A nanobody against the PRC barrel domain of RimM

The starting design is a 119-residue nanobody that sits against the strands and loops of the PRC barrel domain of ribosome maturation factor RimM, from Chlorobium phaeobacteroides. All complexes described here are modeled, and the binding outcomes are predictions drawn from them, not measurements.

Target sequence: TGRAYLHELIGMKVLDGNRYEAGVISDILKMPAHEVYEVQANGRKILIPAVEEFVEEIDMAGRYMVVPRFDEF

Starting design: EVKLVESGGGLVQPGGSLRLSCAASGFTDDFEMMGWYRQTPGKQRDLVADIFSGGPTLYGDSVKGRFTISRDNTKNTVYLQMNSLKPEDTAVYYCARYDYSDDPIHFYWGQGTQVTVSS

The two are predicted to dock like this:
Amino acid sequence: TGRAYLHELIGMKVLDGNRYEAGVISDILKMPAHEVYEVQANGRKILIPAVEEFVEEIDMAGRYMVVPRFDEF
Amino acid sequence: EVKLVESGGGLVQPGGSLRLSCAASGFTDDFEMMGWYRQTPGKQRDLVADIFSGGPTLYGDSVKGRFTISRDNTKNTVYLQMNSLKPEDTAVYYCARYDYSDDPIHFYWGQGTQVTVSS
Repeated sequence: TGRAYLHELIGMKVLDGNRYEAGVISDILKMPAHEVYEVQANGRKILIPAVEEFVEEIDMAGRYMVVPRFDEF
Repeated sequence: EVKLVESGGGLVQPGGSLRLSCAASGFTDDFEMMGWYRQTPGKQRDLVADIFSGGPTLYGDSVKGRFTISRDNTKNTVYLQMNSLKPEDTAVYYCARYDYSDDPIHFYWGQGTQVTVSS
């Protein structure tokens, strides 16, 4: 996706490997080599690298993404 | 005052090894992410390795299998073990860390340490 879609990611649900809701995107942080999703989960902030190694699927129409290893963060 | 201090850089022959250290001080939050980046003149900083507090790591493609990021039990120091070094690994290596106590969250850099791989 292009840079214009970053603000549309705010509020997206984050699903774990069993596709249970684990959190919600609250911000996108920029790093030189990649972006990092800030995820609000149970009163905590969790940082997930926005790379295919960790983010398996993004469904813009369904407003969710899948992070199979979310529990490891 | 938050501070990141890199050490361990130097000159090494191809095939050699080096171990970099980054000591963080002055941060008041829990460590969630620290990492190593490198830069050659005229280029952007490239990812070398990130480590997250829960255990996951992320490596740049060109170093995967040769470099290992780790941290000490206090979570204030991260290490980069660099094995099988190649001339293309020559760069200034920077330590980086988020400070979760900031609003907005801020990303901090160390001063860098030079690694030179040359015969």

Residues are numbered sequentially along each chain, not by an antibody scheme. In the binder's CDR2, Phe52, Pro56 and Leu58 cover a largely nonpolar patch that includes target Leu47, Pro49, Val51, Phe54 and Phe73. Binder Met33, Tyr37, Tyr98 and Phe107 gather around target Met31, while framework residues Arg45 and Trp109 meet target Pro32. Binder Asp50 hydrogen-bonds to target His34, and binder Lys64 forms a salt bridge with target Glu53. Each mutant of the binder is made from, and compared with, the baseline, meaning the best design so far.

Gly55→His adds a side chain at a CDR2 position that only grazes target Glu72. With this mutation present, the binder's hold is predicted to loosen. The histidine also only grazes Glu72, while binder Phe52 trades target Phe73 for Val36 and binder Phe107 reaches target Pro32. The added bulk may unsettle the loop.

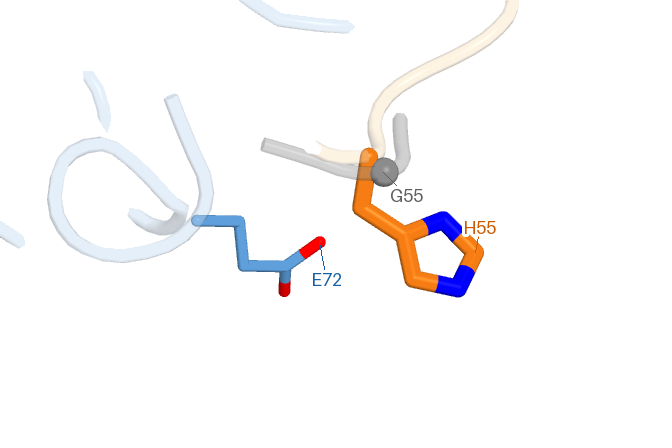
Gly55→His near target Glu72, with the old side chain in gray, the new one in orange and the target in blue. Throughout, dashed lines are the polar contacts of just the one model drawn; the text goes by what most predictions agree on, which may be fewer bonds.

Leu58→Gly removes the CDR2 side chain that lies against target His34, Pro49, Val51 and Phe54. For this mutant, predicted binding is far looser. No reliable pose emerges, which suggests that the leucine's nonpolar surface helps seat the whole binder.

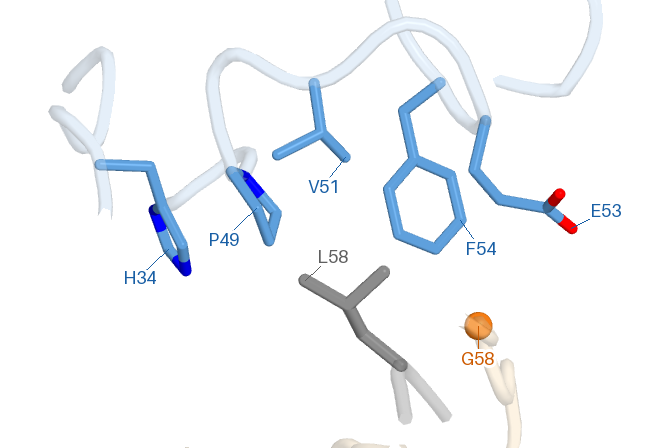
Leu58→Gly with target His34, Pro49, Val51 and Phe54.

Pro56→Val alters the CDR2 residue resting on target Phe54, Glu72 and Phe73. The likely reading is no real difference in predicted affinity, and proline stays. Valine touches the same residues, so another compact nonpolar side chain can apparently stand in for the ring.

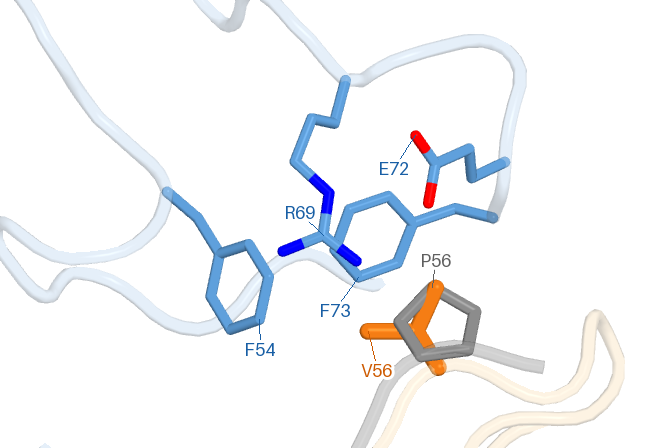
Pro56→Val with target Phe54, Arg69, Glu72 and Phe73.

Leu58→Thr places a smaller, polar residue where leucine meets target His34, Pro49, Val51 and Phe54. In a word, the prediction is worse. Threonine keeps Pro49 and Phe54 but loses the others, probably because it is too short to span the patch.

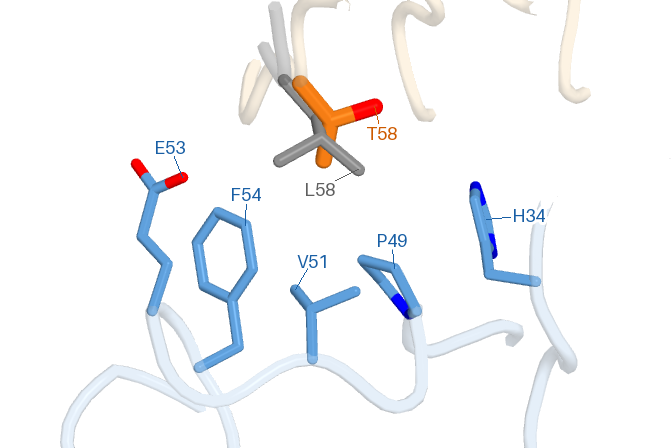
Leu58→Thr with target His34, Pro49, Val51 and Phe54.

Leu58→Phe/Tyr98→Phe puts a ring on that same patch and removes the hydroxyl from a CDR3 residue touching target Leu29, Met31 and Leu47. This mutant is expected to bind about as well as the baseline, and it is not carried forward. Phe98 keeps the tyrosine's partners, while Phe58 shifts onto target Val51, Glu53 and Phe54. Both sites seem to accept a large nonpolar residue, although opposing effects could be canceling.

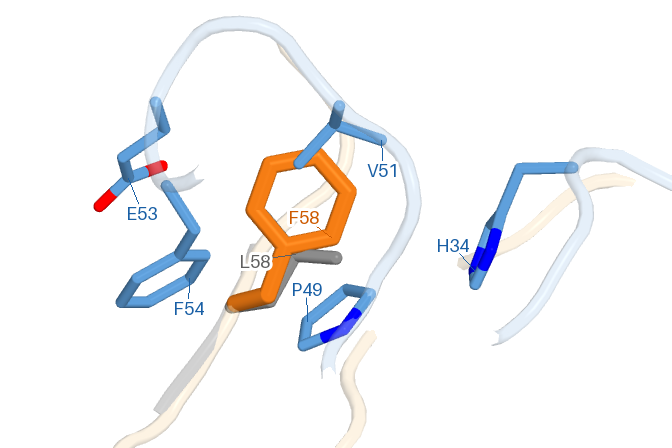
Leu58→Phe with target His34, Pro49, Val51, Glu53 and Phe54.

Phe52→Gly/Gly54→Glu, both in CDR2, removes a ring from target Leu47, Pro49 and Phe73 and adds a charge where glycine skims target Glu72 and Phe73. In the model, the pair makes the binder far less sticky toward the target. Glu54 forms a salt bridge with target Arg44, but Gly52 has no lasting contact. Binder Tyr37 also leaves target Met31, while binder Phe107 gains target Pro32. The missing ring is a plausible cause, though the two mutations cannot be separated.

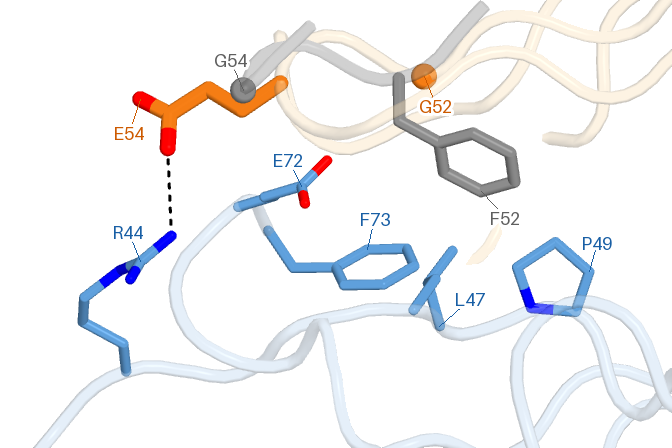
Phe52→Gly/Gly54→Glu with target Arg44, Leu47, Pro49, Glu72 and Phe73.

Thr57→Tyr enlarges a CDR2 residue that only brushes target Glu53 and Phe54. With tyrosine in place, the modeled hold on the target loosens. Its contacts remain just as marginal and do not explain the loss.

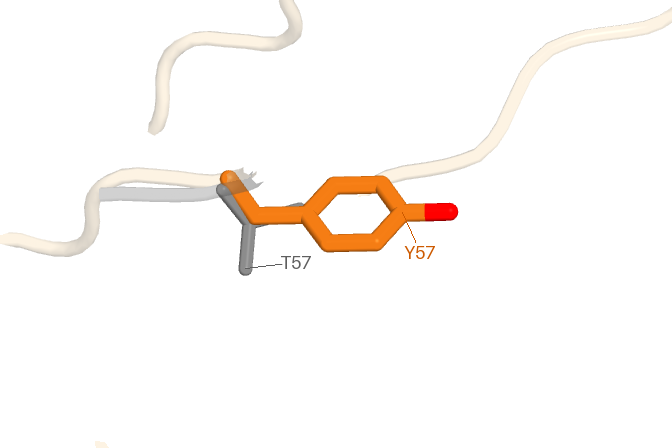
Thr57→Tyr, with no target residue close enough to be drawn.

Gly54→Tyr introduces a ring at the CDR2 glycine bordering target Glu72 and Phe73. Here the computed binding is looser. Tyrosine scarcely reaches Glu72 and finds no other partner, so the loop may depend on the small size or backbone freedom of glycine.

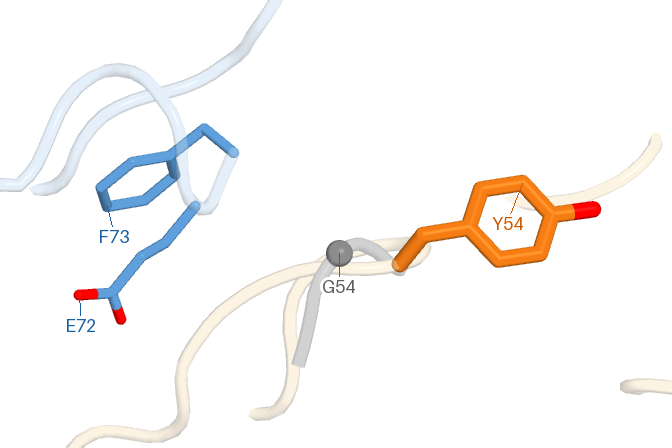
Gly54→Tyr with target Glu72 and Phe73.

Asp50→Ile replaces the CDR2 residue that hydrogen-bonds to target His34. The prediction reads as no real change in affinity, and aspartate stays. Isoleucine hardly touches His34, but binder Tyr37 now hydrogen-bonds to it, binder Leu47 leans on it, and binder Asp103 forms a salt bridge with target Lys45. These gains may offset the lost bond and the packing given up by binder Met33, Phe52 and Leu58.

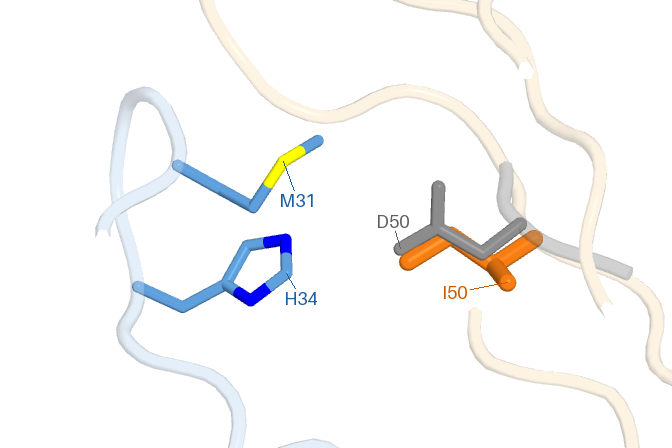
Asp50→Ile with target Met31 and His34.

Ile105→Tyr exchanges a CDR3 residue lying on target Leu29 for a larger, more polar one. The predicted result, in a word, is better, and this mutant becomes the baseline. The tyrosine itself has no persistent contact with the target. Elsewhere, binder Leu47 settles against target His34 and binder Tyr98 leaves target Met31. The benefit may be indirect, since the contacts offer no clear explanation.

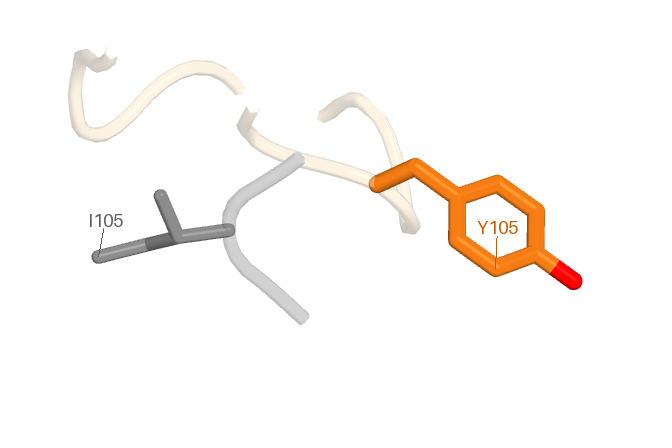
Ile105→Tyr, with the old binder laid onto the new pose and no target residue close enough to be drawn.

Met33→Trp/Leu58→Ala enlarges a CDR1 residue touching target Met31 and trims the leucine that, in this baseline, covers target Pro49, Val51 and Phe54. The mutant is expected to bind far less tightly than the baseline. It cannot be placed on the target with confidence. This echoes Leu58→Gly, though crowding by tryptophan may contribute.

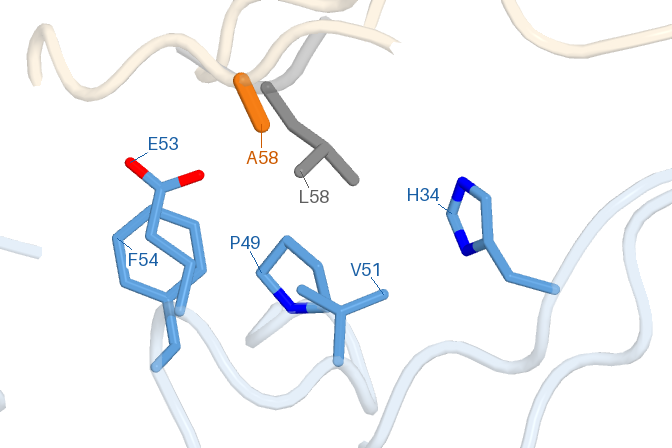
Leu58→Ala with target His34, Pro49, Val51 and Phe54.

Phe107→Leu swaps a CDR3 ring on target Met31 for a smaller aliphatic group. The mutation renders the modeled binder stickier toward the target, and it joins Tyr105 in the baseline. Leucine keeps the same partner. It may fit the flexible methionine more comfortably, but the contacts alone do not show why.

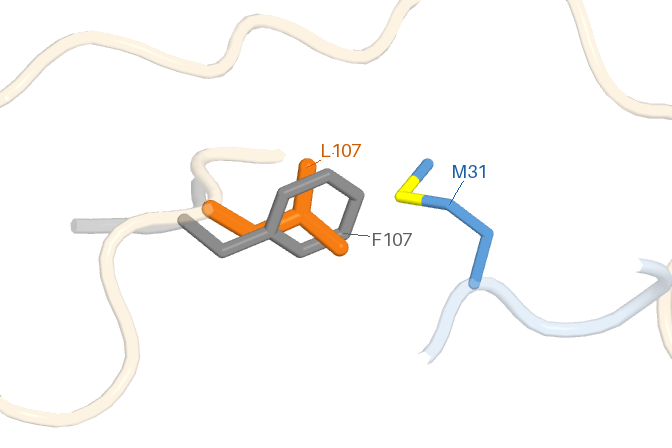
Phe107→Leu with target Met31.

Gly54→Val/Tyr98→Ile changes the glycine at the edge of target Glu72 and Phe73, along with the tyrosine now resting on target Leu29 and Leu47. When both are present, the binder's hold is predicted to weaken. Val54 only skims Glu72, and Ile98 keeps target Leu47 while exchanging Leu29 for Met31. Losing either the glycine or the aromatic ring could be responsible.

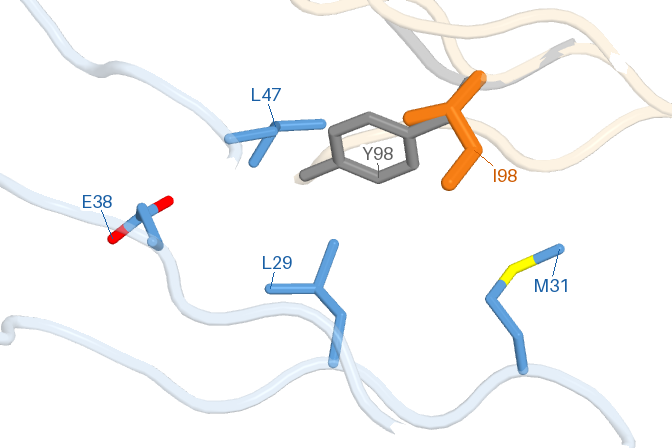
Tyr98→Ile with target Leu29, Met31, Glu38 and Leu47.

Pro56→Leu lengthens the side chain facing target Phe54, Glu72 and Phe73. For this mutant, the model gives looser binding. The partners are unchanged, but since valine is tolerated, leucine may simply be too long for the space.

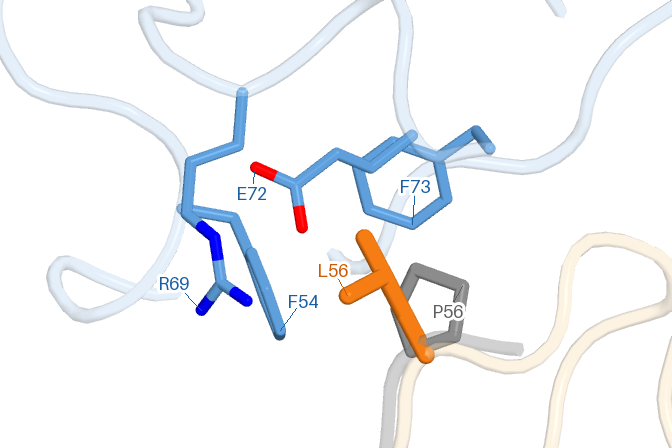
Pro56→Leu with target Phe54, Arg69, Glu72 and Phe73.

Thr57→Ile makes the residue on the fringe of target Glu53 and Phe54 nonpolar. The likely reading is that computed affinity is about the same, and threonine stays. Isoleucine remains on the fringe. It shares threonine's branching near the backbone, which may be why it is tolerated where tyrosine is not.

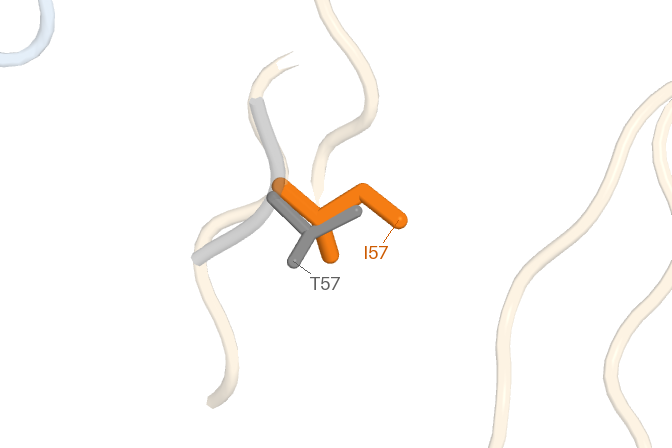
Thr57→Ile, with no target residue close enough to be drawn.

Leu58→Val/Tyr98→Leu shrinks both the residue on target His34, Pro49, Val51 and Phe54 and the one on target Leu29 and Leu47. Summed up in a word, predicted binding is worse. Val58 retains only Pro49 and Phe54, as threonine does, and Leu98 moves to target Met31. Binder Phe52, Tyr100 and Tyr105 pick up contacts, but framework residues Tyr37 and Arg45 lose their packing against the target's Met31 to His34 segment. The smaller side chains may together let the binder shift.

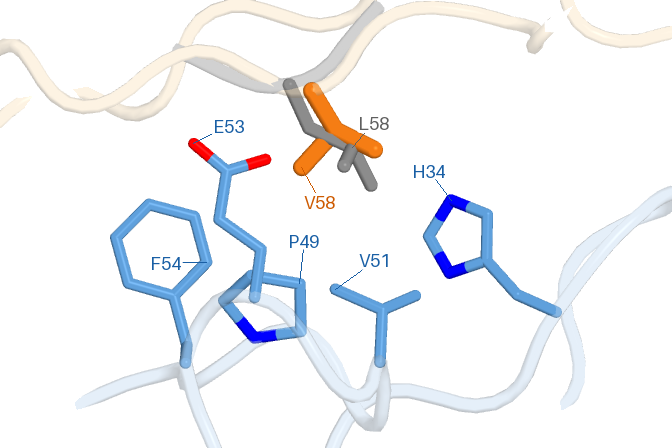
Leu58→Val with target His34, Pro49, Val51 and Phe54.

Glu32→Tyr/Tyr100→Ile alters a CDR1 residue touching target Leu47 and a CDR3 residue touching target Glu38, Lys45 and Leu47. This mutant is expected to bind more tightly than the baseline, and both mutations are kept. Tyr32 and Ile100 each lie against target Lys45 and Leu47, and that lysine gains hydrogen bonds with binder Tyr105 and, through a backbone link, with Ile100. Removing a charge beside the target leucine and engaging the lysine more fully may both help, but neither mutation can be credited alone.

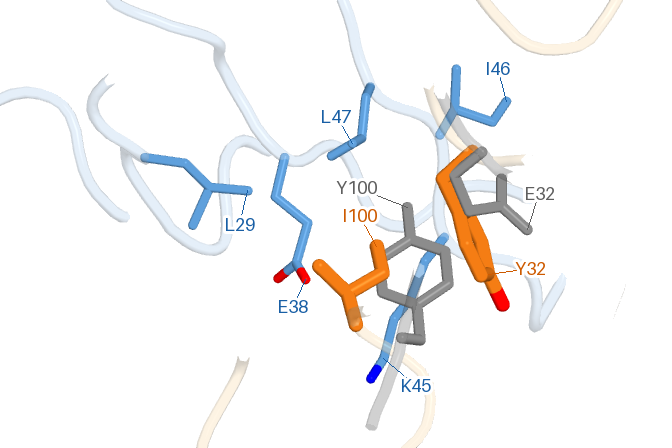
Glu32→Tyr/Tyr100→Ile with target Leu29, Glu38, Lys45, Ile46 and Leu47.

The best design overall carries Glu32→Tyr/Tyr100→Ile/Ile105→Tyr/Phe107→Leu. It is predicted to bind far better than the starting design, and its interface is modeled with confidence.

Final design: EVKLVESGGGLVQPGGSLRLSCAASGFTDDFYMMGWYRQTPGKQRDLVADIFSGGPTLYGDSVKGRFTISRDNTKNTVYLQMNSLKPEDTAVYYCARYDISDDPYHLYWGQGTQVTVSS

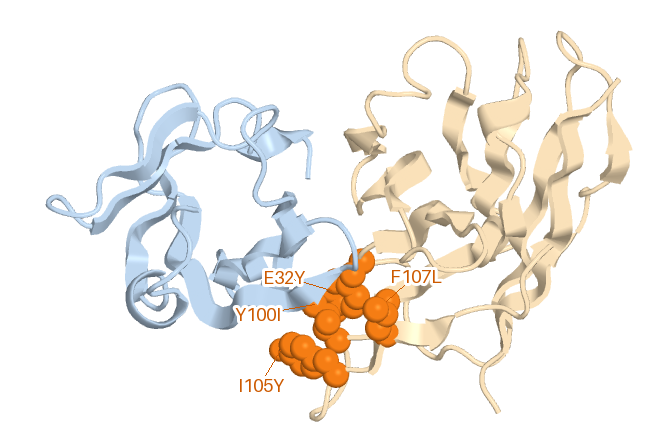
The whole final complex, with the target in pale blue, the binder in pale orange and the side chains that differ from the start as orange spheres.

The predictions favor a binder that covers two largely nonpolar areas of this target. On the patch around target Pro49, Phe54 and Phe73, the clearest need is a large hydrophobic residue such as leucine at binder position 58, supported by a compact one at 56 and probably a ring at 52. Around target Leu29, Met31 and Pro32, the favored binder has leucine rather than phenylalanine at 107 and retains Met33, an aromatic residue at 98, and framework Tyr37, Arg45 and Trp109.

Beside these areas, the predictions favor binder Tyr32 and Ile100 as a pair against target Lys45 and Leu47, together with binder Tyr105, which in the final complex hydrogen-bonds to target Glu38 and Lys45. The bond from binder Asp50 to target His34 appears replaceable. The changes they disfavor in the binder are shortening residue 58, replacing the glycines at 54 and 55, and adding bulk such as leucine at 56 or tyrosine at 57.